Engineer: What surface of the target does this antibody Fv cover?

Analyst: A mostly helical face of a DUF7768 domain-containing protein, mixing aromatic, polar and basic side chains beside a histidine-bearing loop. The structures and binding changes are all computed from modelled interfaces, not measured.

Engineer: These are the sequences, numbered sequentially along each chain.

Target: MSEATLAIAKLRTNKPNPNYRPLIFVVAPFTEVVKKDPVIVHKVQSYCRFVYQHGGIPICPQLYLPQFINLHHSQEFQVATFINIVLLTKCAEAWSFGKPTHDMCYFIRFAKRKNKNIRYFNNEMEAN

Starting antibody: VH: EVTLKESGPALVKPTQTLTLTCTFSGFSFSEVGVAVGWIRQPPGKALEWLANIYESDEKHYNPSLKNRLTISKDTSKNQVVLTMTNMDPVDTATYYCARNFWFHFDVWGQGTMVTVSS VL: DIQMTQSPSSLSASVGDRVTITCLASEDVGFLFAWYQQKPGKAPKLLIYAAELLESGVPSRFSGSGSGTDYTLTISSLQPEDFATYYCQQYKGSTYTFGGGTKVEIK

Co-folded model of the target and the binder:
Amino acid sequence: MSEATLAIAKLRTNKPNPNYRPLIFVVAPFTEVVKKDPVIVHKVQSYCRFVYQHGGIPICPQLYLPQFINLHHSQEFQVATFINIVLLTKCAEAWSFGKPTHDMCYFIRFAKRKNKNIRYFNNEMEAN
Amino acid sequence: EVTLKESGPALVKPTQTLTLTCTFSGFSFSEVGVAVGWIRQPPGKALEWLANIYESDEKHYNPSLKNRLTISKDTSKNQVVLTMTNMDPVDTATYYCARNFWFHFDVWGQGTMVTVSS
Amino acid sequence: DIQMTQSPSSLSASVGDRVTITCLASEDVGFLFAWYQQKPGKAPKLLIYAAELLESGVPSRFSGSGSGTDYTLTISSLQPEDFATYYCQQYKGSTYTFGGGTKVEIK
Repeated sequence: MSEATLAIAKLRTNKPNPNYRPLIFVVAPFTEVVKKDPVIVHKVQSYCRFVYQHGGIPICPQLYLPQFINLHHSQEFQVATFINIVLLTKCAEAWSFGKPTHDMCYFIRFAKRKNKNIRYFNNEMEAN
Repeated sequence: EVTLKESGPALVKPTQTLTLTCTFSGFSFSEVGVAVGWIRQPPGKALEWLANIYESDEKHYNPSLKNRLTISKDTSKNQVVLTMTNMDPVDTATYYCARNFWFHFDVWGQGTMVTVSS
Repeated sequence: DIQMTQSPSSLSASVGDRVTITCLASEDVGFLFAWYQQKPGKAPKLLIYAAELLESGVPSRFSGSGSGTDYTLTISSLQPEDFATYYCQQYKGSTYTFGGGTKVEIK
């Protein structure tokens, strides 16, 4: 079994609802997605699909916050960072994809402070 | 490589206006979480933040100096300009520009010493 | 306005000693907190950001900790190249405040 399959199975333990899916926070490059590079955007979307296909609910604010928050205004950027932390706190685990960038490290450290399990995958969604 | 370099006069007379230019390379204001700021340090004393400017042209100033400071940018020249009015000998300091990234100053210029005296 | 009390203002220690520097904020400043190293005649260099995260290329003997009002920089085994002045810095209310600095001298 893959690490992702085993992780989801563990999180489903003692859940009576057969439709239950754990919330999984997707840690991916935030600043690169905001640049709207189609290759990076599609890659982050594929991480979300990977979570979905393994039975989780992907939580990926990097894909949707730029649609309504101006990340170039410092006050809005600070609120966006807070929104990410709140959503991370409500997730069962955090799954990190690719080599951690500087912005990814903020969320990895917050996940550790909140005692969240963090799982590391490479850019090809293989367990490290 | 990210670099920043300060330029301006080494000597300013009391009451004059100081104008400093920061020329940078290796990054863009279009990157999320990026700003350019100014920090000064009087000889033998602590660092003091002066001002930040952001891509949106949002500006933040040290409240104790706000009436004396103006920050602006020219993104086509990769420059940020700080103006400080009514200079006094207590404003003698090394003036740094630095990149602010995600609320901290991760790359600094070498600094320029500005002496205020008659 | 946030007041930052950095202590001690100076210290002397031997190579290999564990060194601890403290910053106290007058109110809760959260995680937007950083530590800088400055050697004589040089610009400051970022060591620690987000209270605890090591900047790239910073030796692992440096560590940051704290939350709320109390923040600490630790050097686990002091090296000769660590002779410098250290500054804490916080961000709150759209402003940045630096501590008064701690000068570390090697005995």

What comes of heavy-chain glutamate 55 to asparagine in CDR-H2, with histidine 104 to leucine in CDR-H3?

Analyst: Predicted binding is weaker than for the start, which remains the reference, our best design so far. Neither antibody is placed reliably on the target, so contacts cannot explain why.

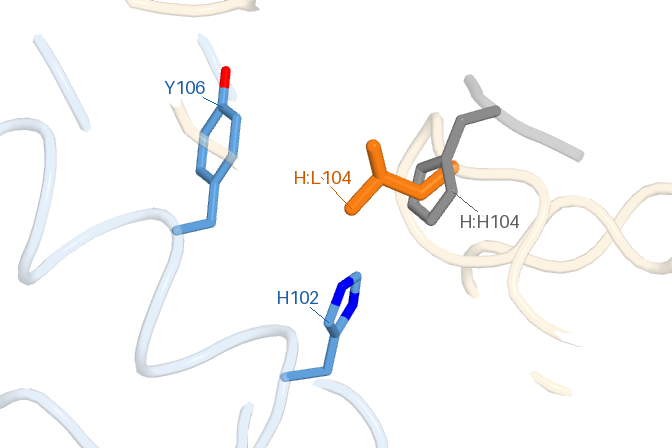
Heavy-chain histidine 104 to leucine, with the old side chain gray, the new one orange, and target His102 and Tyr106 blue. The close-ups each come from a single predicted structure, whose polar contacts are dashed; the text follows the consensus of the predictions, so the two can differ.

Engineer: And heavy-chain glutamate 55 to tyrosine alone?

Analyst: The predicted effect is neutral. Trading the acid for an aromatic ring leaves the binding mode unresolved, and the reference stays.

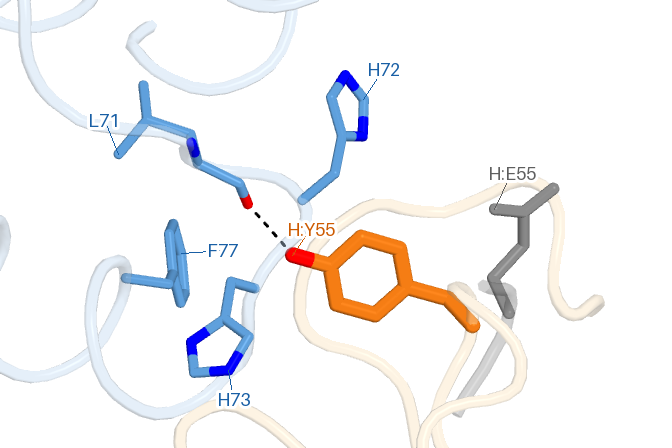
Heavy-chain glutamate 55 to tyrosine, overlaid on the new pose near target His72, His73 and Phe77.

Engineer: What about heavy-chain glutamate 58 to tyrosine, also in CDR-H2?

Analyst: That candidate underperforms in silico. Lost charge or added bulk could be responsible, but there is no dependable structure to consult.

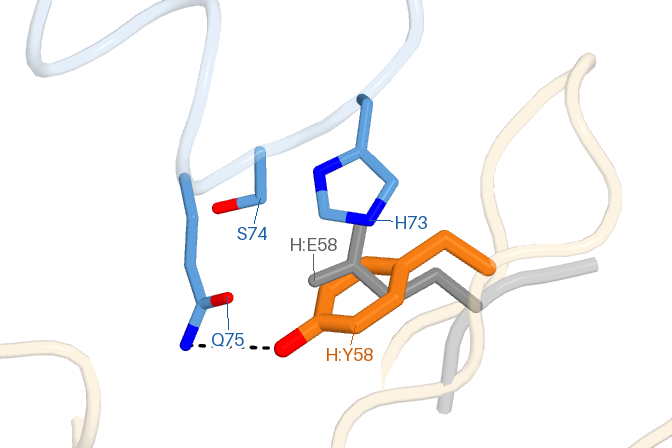
Heavy-chain glutamate 58 to tyrosine, with target His73, Ser74 and Gln75.

Engineer: Heavy-chain glutamate 55 to alanine, plus phenylalanine 103 to proline?

Analyst: The predicted effect is negative. Proline removes an aromatic ring and constrains the CDR-H3 backbone, though with two mutations and uncertain placement the cause stays open.

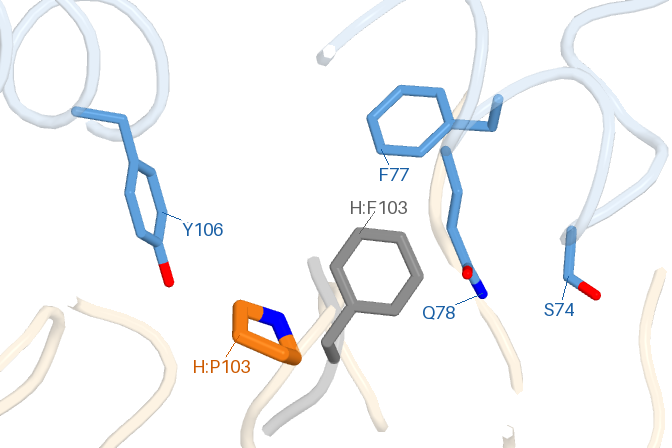
Heavy-chain phenylalanine 103 to proline, with target Ser74, Phe77, Gln78 and Tyr106.

Engineer: How does heavy-chain glutamate 58 to arginine fare?

Analyst: Predicted binding is weaker. The position may disfavor a long, positive side chain, although no trustworthy contacts support that inference.

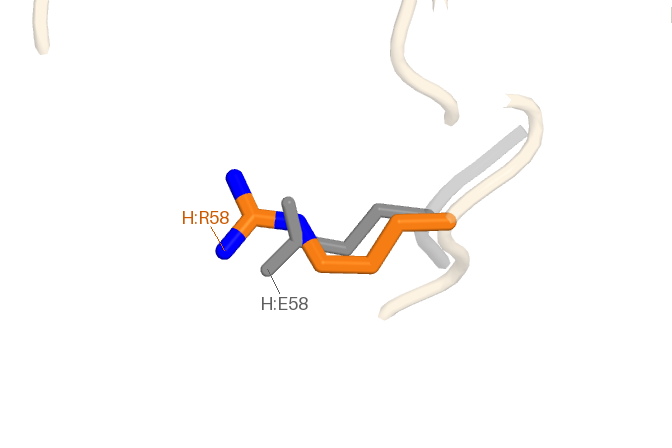
Heavy-chain glutamate 58 to arginine, overlaid on the new pose with no target residue close enough to draw.

Engineer: And light-chain glutamate 52 to lysine, in CDR-L2?

Analyst: It underperforms the reference in silico. Lysine could be repelled by the target's basic residues, but the geometry is unsettled.

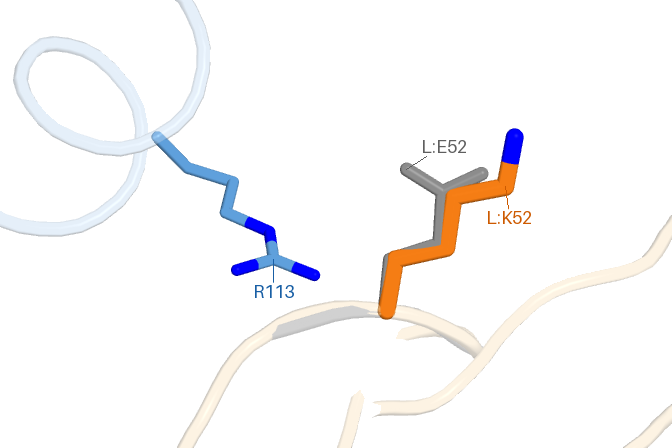
Light-chain glutamate 52 to lysine, overlaid on the new pose near target Arg113.

Engineer: What about heavy-chain serine 30 to methionine in CDR-H1, with light-chain phenylalanine 31 to leucine in CDR-L1?

Analyst: Together they weaken predicted binding. One loop gains a hydrophobic side chain and the other loses a ring, with no reliable interface to tell their effects apart.

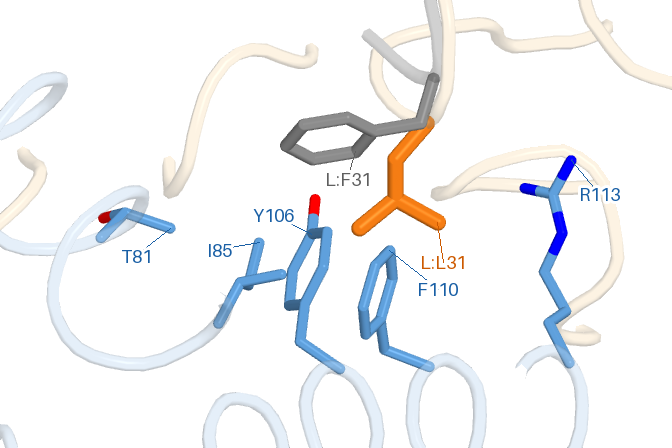
Light-chain phenylalanine 31 to leucine, with target Thr81, Ile85, Tyr106 and Phe110.

Engineer: Heavy-chain glutamate 58 to histidine?

Analyst: The predicted effect is negative. Placement remains doubtful, but tyrosine, arginine and histidine all remove a negative charge and add bulk, so either property may matter.

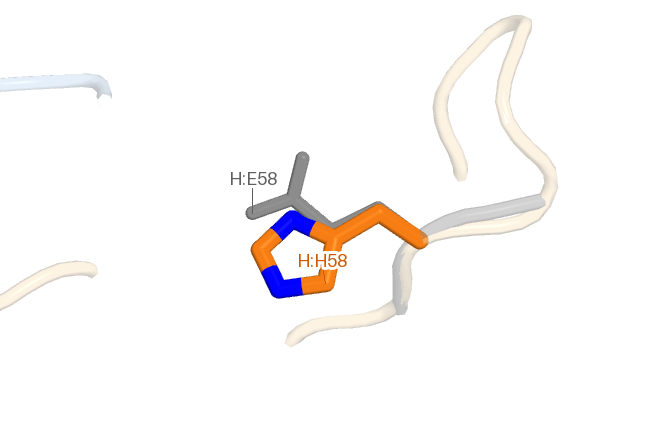
Heavy-chain glutamate 58 to histidine, overlaid on the new pose with no target residue within drawing range.

Engineer: And heavy-chain tyrosine 54 to threonine with glutamate 58 to threonine?

Analyst: This candidate underperforms in silico. CDR-H2 gives up both a ring and an acid, and the uncertain model cannot say which loss counts.

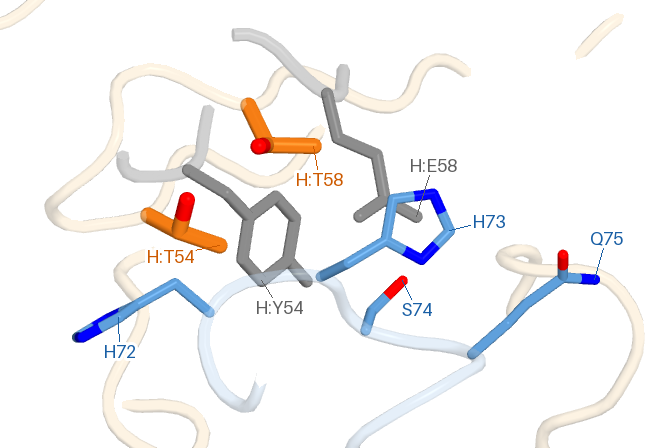
Heavy-chain tyrosine 54 to threonine and glutamate 58 to threonine, with target His72, His73, Ser74 and Gln75.

Engineer: Heavy-chain phenylalanine 101 to glycine, with light-chain leucine 53 to tyrosine?

Analyst: Predicted binding is weaker, so the start is still the reference. Glycine may loosen CDR-H3, or tyrosine may crowd CDR-L2, but neither idea can be checked without a credible pose.

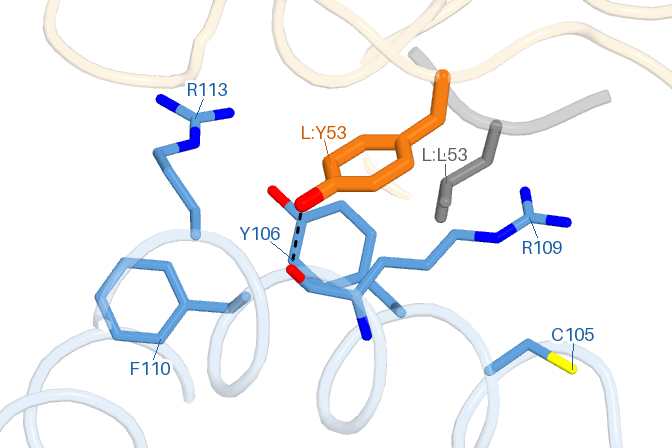
Light-chain leucine 53 to tyrosine, with target Tyr106, Arg109, Phe110 and Arg113.

Engineer: What does heavy-chain serine 30 to aspartate do?

Analyst: Predicted binding is far stronger, and this candidate becomes the reference. Where the start has no settled placement, heavy-chain Asp30 now forms a salt bridge with target Lys35. That charge pairing, unavailable to serine or methionine, plausibly anchors CDR-H1.

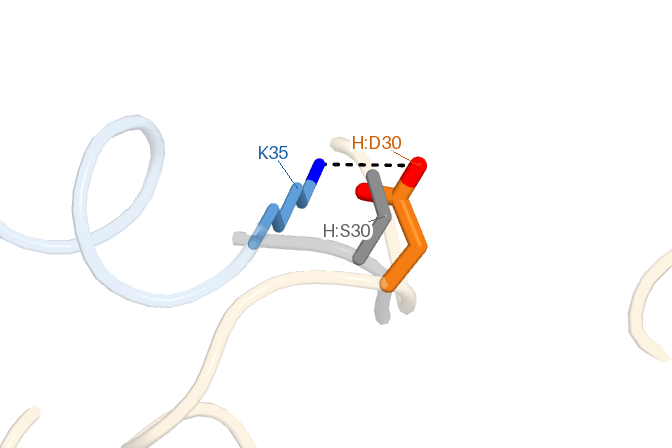
Heavy-chain serine 30 to aspartate, overlaid on the new pose near target Lys35.

Engineer: On that background, what about heavy-chain glycine 33 to leucine and light-chain glutamate 55 to valine?

Analyst: The predicted effect is negative, and neither is kept. In CDR-H1, glycine only grazes target Phe77, whereas leucine rests against Ser74 and Phe77. In CDR-L2, valine loses glutamate's faint contact with target Arg109.

Elsewhere, light-chain Ala50 gains packing against target Tyr106, but light-chain Glu52 loses its salt bridge to target Lys114. Heavy-chain Val32 and Phe101 also come away from target His72 and Asp103, respectively. Those losses may outweigh the new packing.

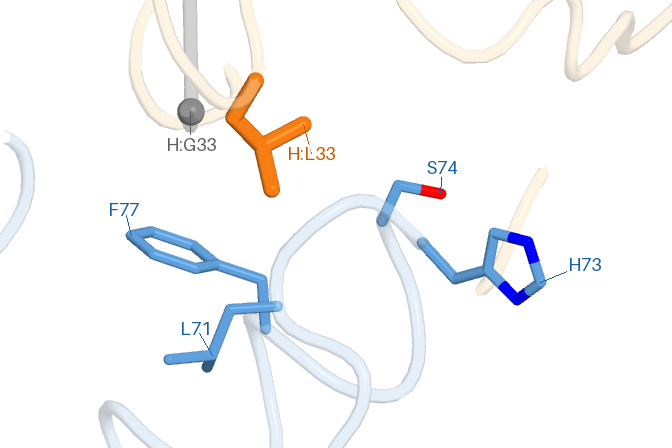
Heavy-chain glycine 33 to leucine, with target Leu71, His73, Ser74 and Phe77.

Engineer: Heavy-chain histidine 60 to tryptophan, with light-chain serine 56 to alanine?

Analyst: Predicted binding is essentially unchanged, so the reference holds. In CDR-H2, histidine's glancing contact with target Ser74 gives way to tryptophan lying against Gln75. In CDR-L2, alanine drops serine's marginal contact with target Arg109. Light-chain Ser94 also gains a hydrogen bond to target Ser74, yet the added contacts bring no net benefit.

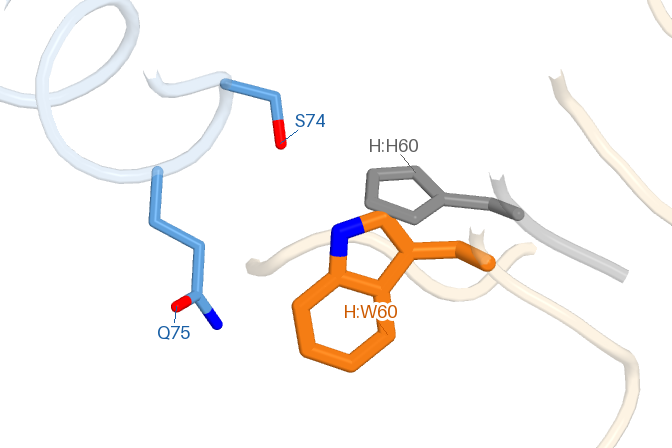
Heavy-chain histidine 60 to tryptophan, with target Ser74 and Gln75.

Engineer: And heavy-chain histidine 60 to asparagine with tryptophan 102 to tyrosine?

Analyst: The pair outperforms the reference in silico, and both carry forward. Asparagine, like histidine, only brushes target Ser74. In CDR-H3, tyrosine keeps tryptophan's packing against target Phe77, Thr81, Asp103, Tyr106 and Phe107 but no longer reaches Phe30. A smaller ring may fit this largely aromatic patch more comfortably, though the contacts show no obvious gain and neither mutation is isolated.

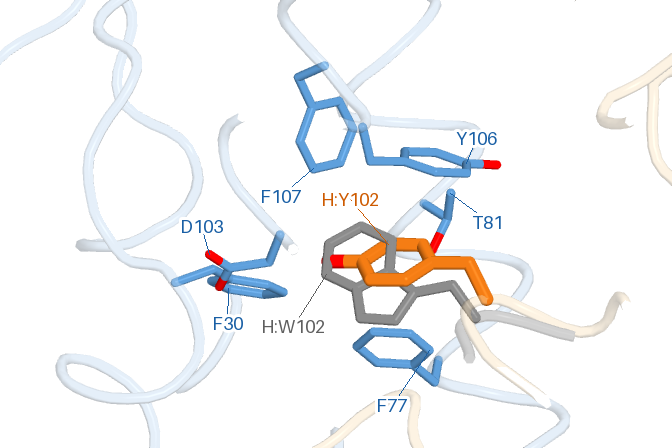
Heavy-chain tryptophan 102 to tyrosine, with target Phe30, Phe77, Thr81, Asp103, Tyr106 and Phe107.

Engineer: What about heavy-chain glutamate 58 to aspartate, with light-chain tyrosine 91 to alanine in CDR-L3?

Analyst: The predicted effect is strongly positive, making this the reference. Aspartate retains glutamate's packing against target His73 and its hydrogen bonds to the side chain and backbone of Ser74, while no longer packing against that serine. Light-chain position 91 hydrogen-bonds to target Gln78 through its backbone, so alanine preserves the bond.

Elsewhere, heavy-chain Asp30 gains packing against target Lys35, and heavy-chain Glu31 gains packing and a hydrogen bond with target His102. Heavy-chain Val32 and Glu55 lose their contacts with target His72, as does heavy-chain Phe101 with target Asp103. The smaller side chains may let the antibody settle differently, but the credit belongs to the pair.

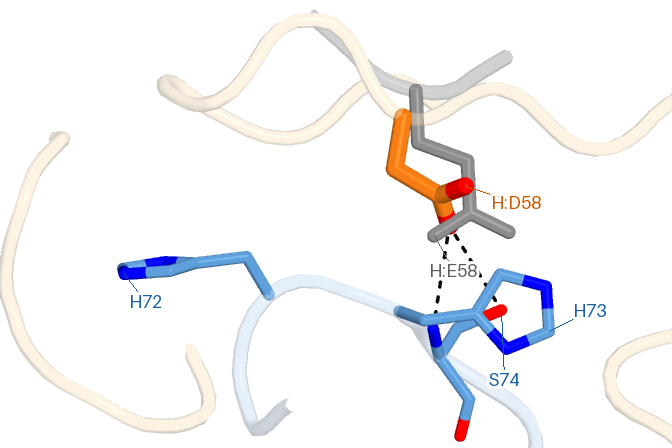
Heavy-chain glutamate 58 to aspartate, with target His72, His73 and Ser74.

Engineer: Which candidate ranks highest overall?

Analyst: That one, with a confidently modelled interface and far stronger predicted binding than the start. It carries heavy-chain Asp30, Asp58, Asn60 and Tyr102, plus light-chain Ala91.

Its sequence: VH: EVTLKESGPALVKPTQTLTLTCTFSGFSFDEVGVAVGWIRQPPGKALEWLANIYESDDKNYNPSLKNRLTISKDTSKNQVVLTMTNMDPVDTATYYCARNFYFHFDVWGQGTMVTVSS VL: DIQMTQSPSSLSASVGDRVTITCLASEDVGFLFAWYQQKPGKAPKLLIYAAELLESGVPSRFSGSGSGTDYTLTISSLQPEDFATYYCQQAKGSTYTFGGGTKVEIK

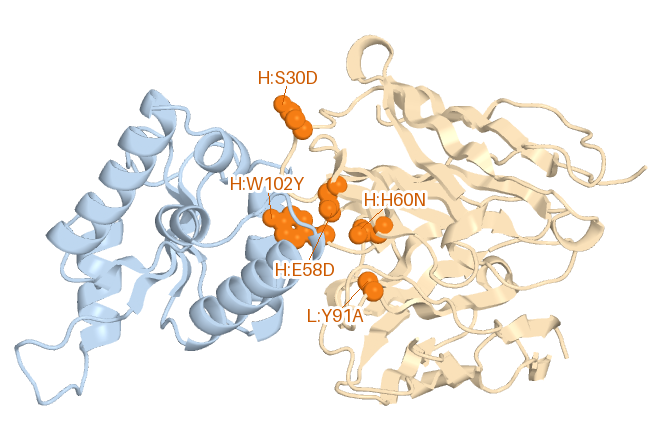
The whole final complex, with the target pale blue, the antibody pale orange, and side chains that differ from the start as orange spheres.

Engineer: So what does this target want from a binder?

Analyst: The predictions favor acids facing its basic residues: heavy-chain Asp30 at target Lys35, the one gain traced to a single mutation, and light-chain Glu52 at target Arg113 and Lys114. Around target Ser74 they favor short hydrogen-bonding side chains, supplied in the final model by heavy-chain Asp58 and Asn60 and light-chain Ser94.

Across the helices, the favored design uses aromatic and hydrophobic packing. Heavy-chain Phe101, Tyr102 and Phe103 together cover target Phe77, Thr81, Tyr106 and Phe107, while heavy-chain Val32 meets target Phe30 and Val34. Light-chain Phe31 lies against target Phe82 and Ile85, and light-chain Leu53 against target Phe110.

The predictions disfavor lysine at light-chain 52 and bulky, nonacidic residues at heavy-chain 58. More tentatively, since the evidence comes from paired mutations, they argue against enlarging heavy-chain Gly33 or removing the rings at heavy-chain 54, 101 and 103 and light-chain 31.